The starting design is a 68-residue minibinder that lays two helices against the PTS EIIB type-4 domain-containing protein from Erysipelothrix, with its N-terminal loop running alongside.

Target: MISLLRIDERLIHGQVAYSWTNTYKSQALMVITLNQKNDLERMSLELACPRNLKCFIVTIQEAVDLLKKYESKSIFVVTDCAEVVLELLKNGINIPTVNVGGLYHKSGRTQVSKTVFIDDTMREVFRKISDFGTKLEIRATPSDSPINLIKSL

Starting binder: QEEDFFFRRDSRQYRRRMKRIARRLLKVAKRGLSRDDKRMIVEIALELAENMDDEEFRRMLEEIFDLV

A model of the two together, with the target as the first chain:
């Protein structure tokens, strides 16, 4: 099962993976991306994974297969885009809550929080995710109070 | 329990992961390299060096640095 799903365009950086996986007592970390990562990109992500966790670096279909296989395991999921979340939901993966942690400044985006900048295409994707019953929150760290993303759209 | 052993914080399991990454990195470094690949290889090797300090590991990293 997914203990938490975090959206962060930097995927795994700094202390983020340690703080979040420790808080949720995760048994594994799964990085899900739209496109397959090459060997060097995969090695960089493996190095960023907390030393005590099994690390999966996968595409959407691989993630669906693994999440169904390891349904009894607590898995922390990180992805770099909201479209991955929508595709997981369409494939019947249960995602109660999504943490929007980092969507960074880029031309055409407006600021919603310190670390979250979104455009109209992303707004549409987030509304579709919410329609599945998934809660969308903004938090930079596990100790921060959550901000309701939908109310900030 | 088996799950506790499998997922416990274990420096031996971590060292095996780092050595596996170092061996894979060396294989990539021995193939044809772009300038972007060389930059990533150096960054990965430096991060590996921060995490490990045994002799076999050090020799693999020295070989990688010689290739790039």

The binder's helices cover a hydrophobic strip formed by target L40, M43 and L47. Binder R20 and R24 form salt bridges with target E46, and binder R31 with target D39. All structures and binding outcomes here are computed predictions, not measurements. Each mutant is made from, and compared with, the parent sequence, meaning the best binder so far.

What does M18→R/I44→S/L48→V do? All three original residues rest on target L47, and binder I44 also meets target L40.

Prediction: The mutant ranks far worse and cannot be placed reliably. Charged, polar and shorter side chains probably make a poor cover for these leucines.

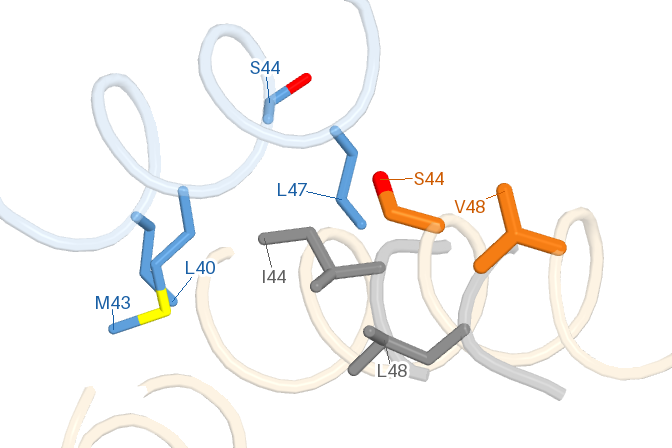
I44→S/L48→V overlaid on the parent's pose near target L40 and L47, with old side chains gray, new ones orange and target residues blue. Each close-up shows one of several predicted models, with close polar atoms joined by dashes; a bond that most other predictions lack is treated as absent in the text.

How does R17→V/I41→R/L48→Y fare? Binder R17 hydrogen-bonds to the backbone of target C49 and L53, while binder I41 and L48 touch target L40 and L47, respectively.

Prediction: Predicted binding is much weaker, with no dependable pose. Valine's side chain cannot donate hydrogen bonds, and arginine and tyrosine may fit the hydrophobic strip poorly.

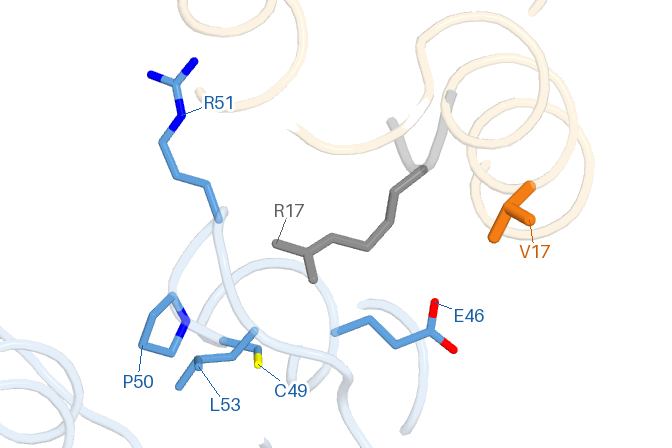
R17→V overlaid on the parent's pose near target C49 and L53.

What about F5→V/R8→N/R9→Y? Binder F5 has no stable contact, whereas R8 grazes target N52 and binder R9 lies against it.

Prediction: The modelled interface improves, and this becomes the parent sequence. Binder Y9 spans target N52, L53 and K54. Its flat ring plausibly suits this loop, though the other mutations may contribute.

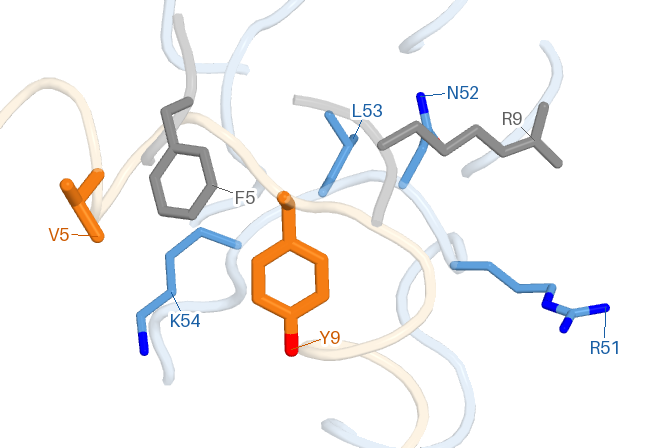
R9→Y/F5→V near target N52, L53 and K54, with the old binder overlaid on the new pose.

What follows from Y14→V/M40→Q/D53→T? Binder Y14 touches target R51, binder M40 touches target L40 and E41, and binder D53 makes no lasting contact.

Prediction: This mutant ranks worse. Binder V14 still meets target R51, while binder Q40 trades target E41 for a hydrogen bond to target S44. Binder D4 loses a salt bridge to target K73. New polar contacts may not repay these losses.

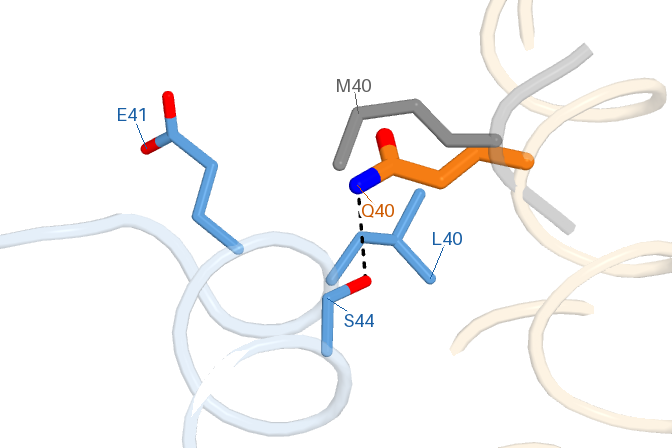
M40→Q beside target L40, E41 and S44.

How does F7→Y/Y9→D/R17→K compare? Binder F7 nestles among target Q27, A28, F56, Y70 and K73, while binder Y9 and R17 hold the loop around target L53.

Prediction: The ranking is essentially unchanged, so the parent stays. Binder Y7 and D9 largely disengage, and K17 bonds to the backbone of target E46. New packing by binder V5 and F6 may compensate.

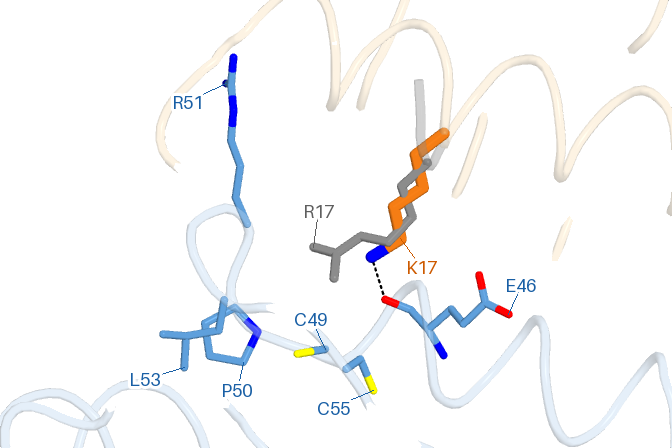
R17→K near target E46, C49 and L53.

What happens with R31→Y/I44→L/E47→Y? Binder R31 pairs with target D39, binder I44 touches target L40 and L47, and binder E47 touches target L47.

Prediction: The modelled interface deteriorates sharply. The salt bridge disappears and binder L44 shifts from target L40 to S44. These losses probably outweigh a hydrogen bond from binder Y47 to the backbone of target L47.

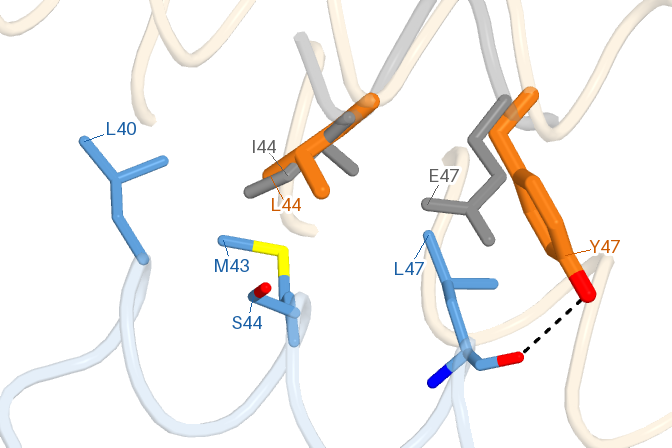
I44→L/E47→Y near target L40, S44 and L47.

Where does F6→Y/Y14→E/M40→R lead? The original residues touch target K54 and Y70, target R51, and target L40 and E41, respectively.

Prediction: The mutant is predicted to bind more weakly, although binder Y6 hydrogen-bonds to target K54 and binder E14 pairs with target R51. Exposed polar pairs often gain little over water, and binder R40, which loses target E41, may be a poor substitute for methionine.

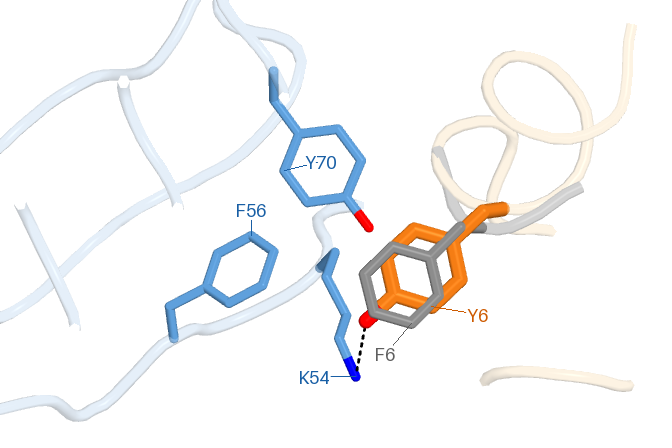
F6→Y beside target K54, F56 and Y70.

What is the effect of E3→N/R20→I? Binder E3 leans on target Y70 and K73, and binder R20 pairs with target E46.

Prediction: The pair is predicted to weaken binding. Binder N3 keeps only target Y70, and binder I20 has no stable partner. Removing two charges that complement the target is a plausible cause.

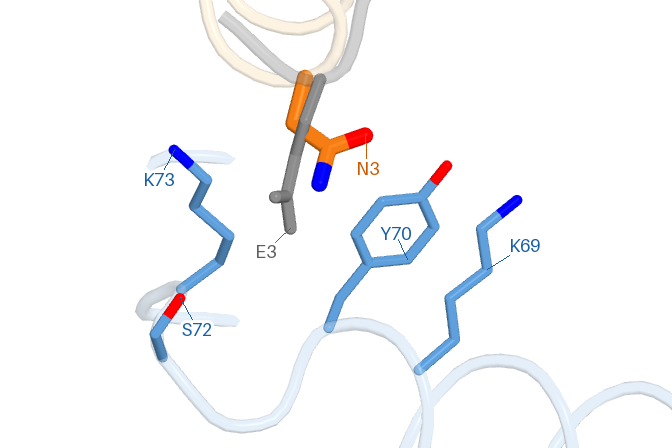
E3→N near target Y70 and K73.

How does F6→R/Y14→V/R35→E turn out? Binder F6 touches target K54 and Y70, binder Y14 touches target R51, and binder R35 has no regular contact.

Prediction: It ranks better and becomes the parent sequence. Binder R6 only brushes target K54, but binder V5 now meets target F56 and Y70, and binder Y9 forms a backbone hydrogen bond with target N52. The loop may settle more favorably. V14, still on target R51, also appeared in a lower-ranked mutant, so its role is unclear.

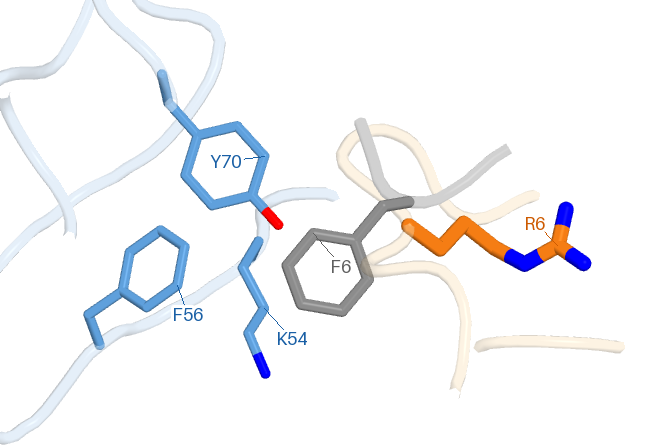
F6→R beside target K54, F56 and Y70.

What comes of N8→L/D37→W? Binder N8 skims target N52 and L53, and binder D37 rests on target L40.

Prediction: Predicted binding is weaker. Binder L8 reaches target Q27, binder W37 keeps target L40, and binder F7 adds a backbone hydrogen bond to target K54. These contacts do not explain the decline.

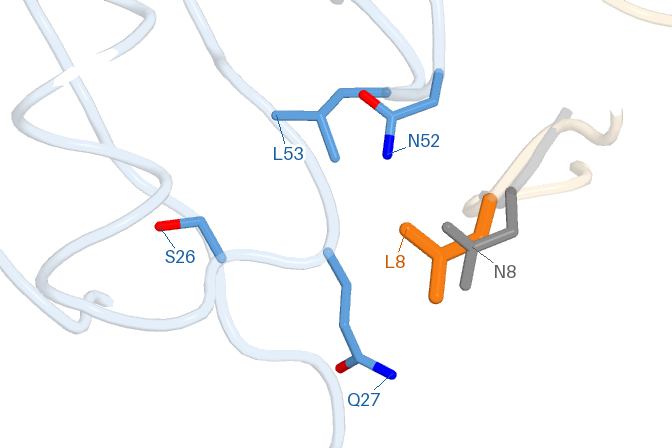
N8→L near target Q27, N52 and L53.

And R17→K/I41→V? Binder R17 now pairs with target E46 and bonds to the backbone of target R51 and L53, while binder I41 touches target L40.

Prediction: This mutant is predicted to bind more tightly, and both mutations are kept. Binder K17 retains those backbone bonds and lies against target R51, while binder V41 stays on target L40. Binder V28 gains target D39 and M43, and binder N51 hydrogen-bonds to target R51. The smaller side chains may let the helices seat closer.

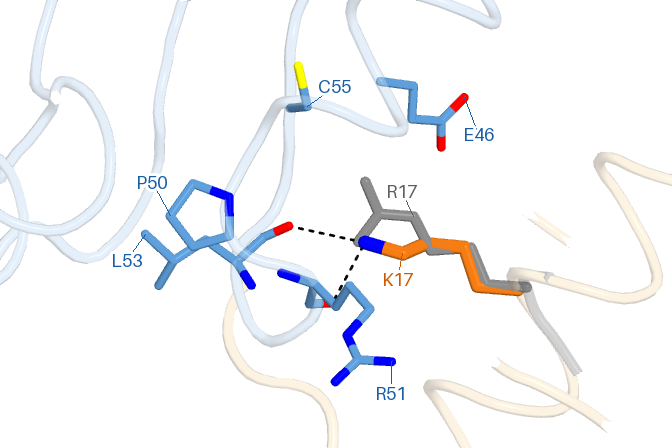
R17→K near target E46, R51 and L53.

What does F7→Y/Y9→N change? Binder F7 occupies the patch around target F56 and Y70, and binder Y9 lies along target N52 to K54.

Prediction: The mutant ranks far worse. Both positions disengage, and binder K17 loses its hold on target R51 and L53. Since F7→Y was tolerated alongside Y9→D, the damage seems to depend on context, perhaps on whether neighbors can compensate.

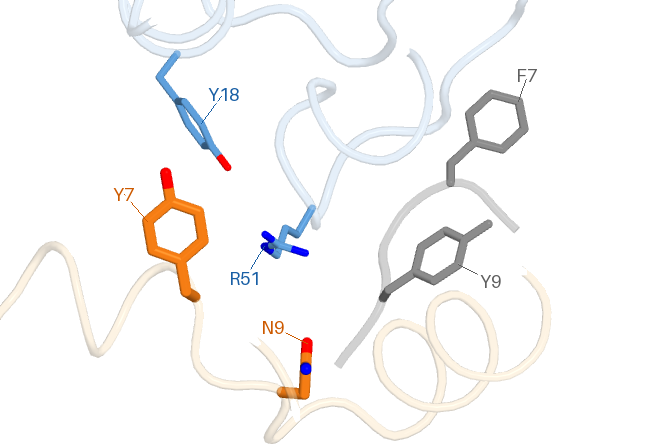
F7→Y/Y9→N with target Y18 and R51, the old binder overlaid on the new pose.

How does Q1→G/G32→N/M40→Q perform? Of these, only binder M40 has steady contacts, with target L40 and E41.

Prediction: Predicted binding is far weaker, and the pose is uncertain. Losing methionine again may matter, as may replacing a flexible glycine between the helices.

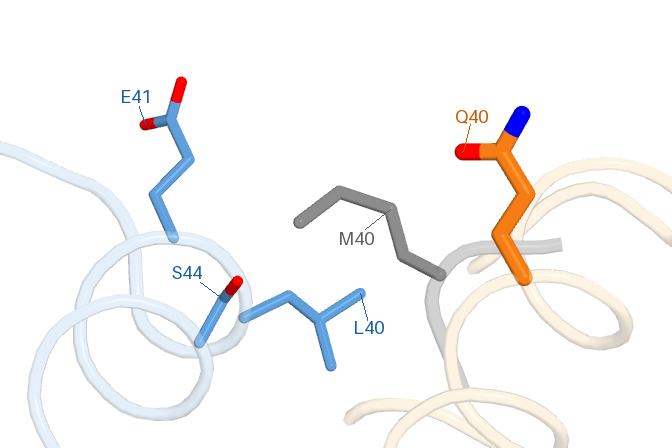
M40→Q overlaid on the parent's pose near target L40, E41 and S44.

What about Q1→R/D4→E/R20→K? Binder Q1 and D4 currently lack stable contacts, while R20 pairs with target E46.

Prediction: Predicted binding is about the same, and the parent is retained. None of the new residues engages the target steadily, which suggests that this salt bridge is dispensable here.

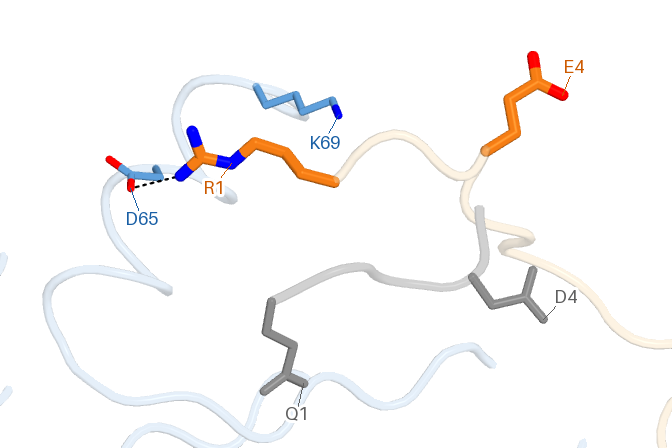
Q1→R/D4→E with target D65 and K69, the old binder overlaid on the new pose.

Where does E47→A/E50→R land? Binder E47 rests on target L47, and binder E50 has no persistent contact.

Prediction: It ranks about level and is not carried forward. Binder A47 only grazes target L47, and binder R50 finds no partner, so the glutamate's packing seems to matter little.

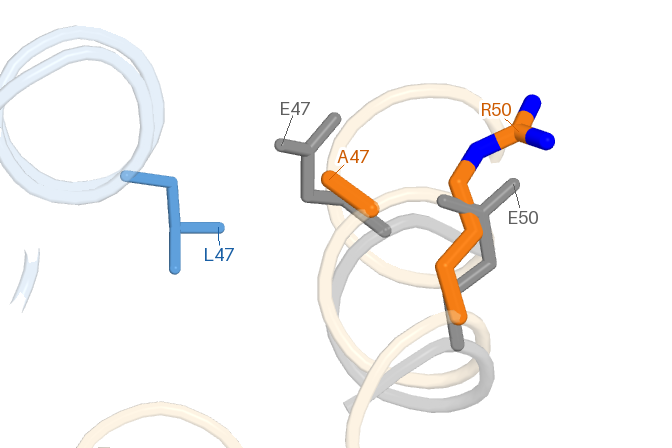
E47→A/E50→R near target L47.

What results from K17→R/M40→I/E47→P? Binder K17 holds target R51 and L53, binder M40 touches target L40 and E41, and binder E47 touches target L47.

Prediction: The modelled interface deteriorates greatly. Binder R17 keeps the backbone bonds, but I40 loses target E41 and binder P47 disengages. With alanine tolerated there, proline's disruption of the helix is a likely contributor.

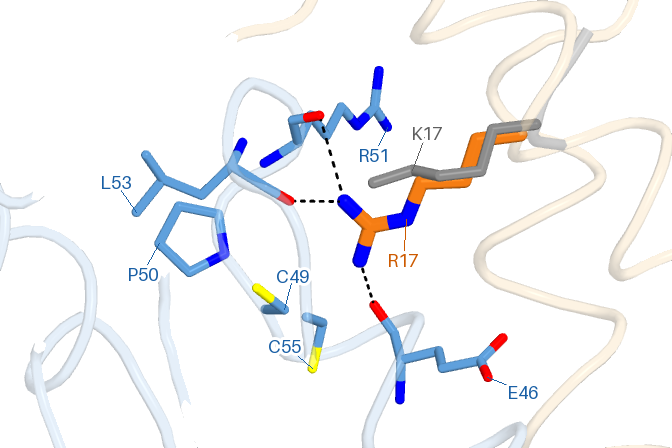
K17→R near target E46, R51 and L53.

The best design overall carries F5→V/F6→R/R8→N/R9→Y/Y14→V/R17→K/R35→E/I41→V. It ranks far better than the start and has a confidently predicted interface.

Final binder: QEEDVRFNYDSRQVRRKMKRIARRLLKVAKRGLSEDDKRMVVEIALELAENMDDEEFRRMLEEIFDLV

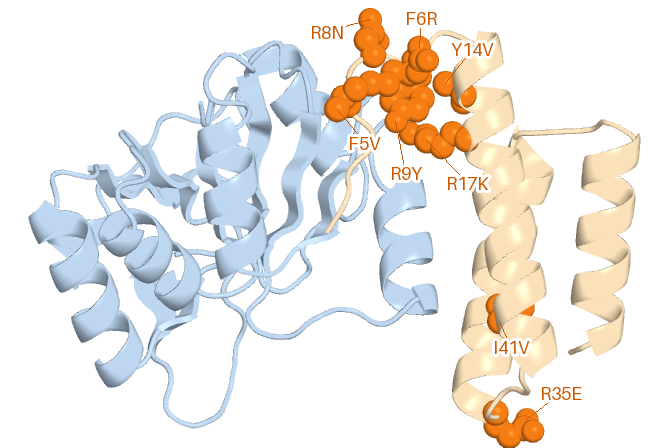
The final complex, with the target pale blue, the binder pale orange and mutated side chains as orange spheres.

What does this target want from a binder? The predictions favor hydrophobic side chains at binder M18, I21, L25, V28, M40, V41, I44 and L48, covering target L40, M43 and L47. They also favor aromatic rings in the binder's loop, with F7 near target F56 and Y70, and binder Y9 along target N52 to K54. Binder position 17 suits a donor to the target backbone, such as lysine, and binder position 31 a positive charge facing target D39.

The predictions discourage polar replacements over the hydrophobic strip, proline in the second helix, and replacing binder M40, since every mutant that did so ranks lower. Because mutations always came in groups, these preferences for individual positions remain inferences.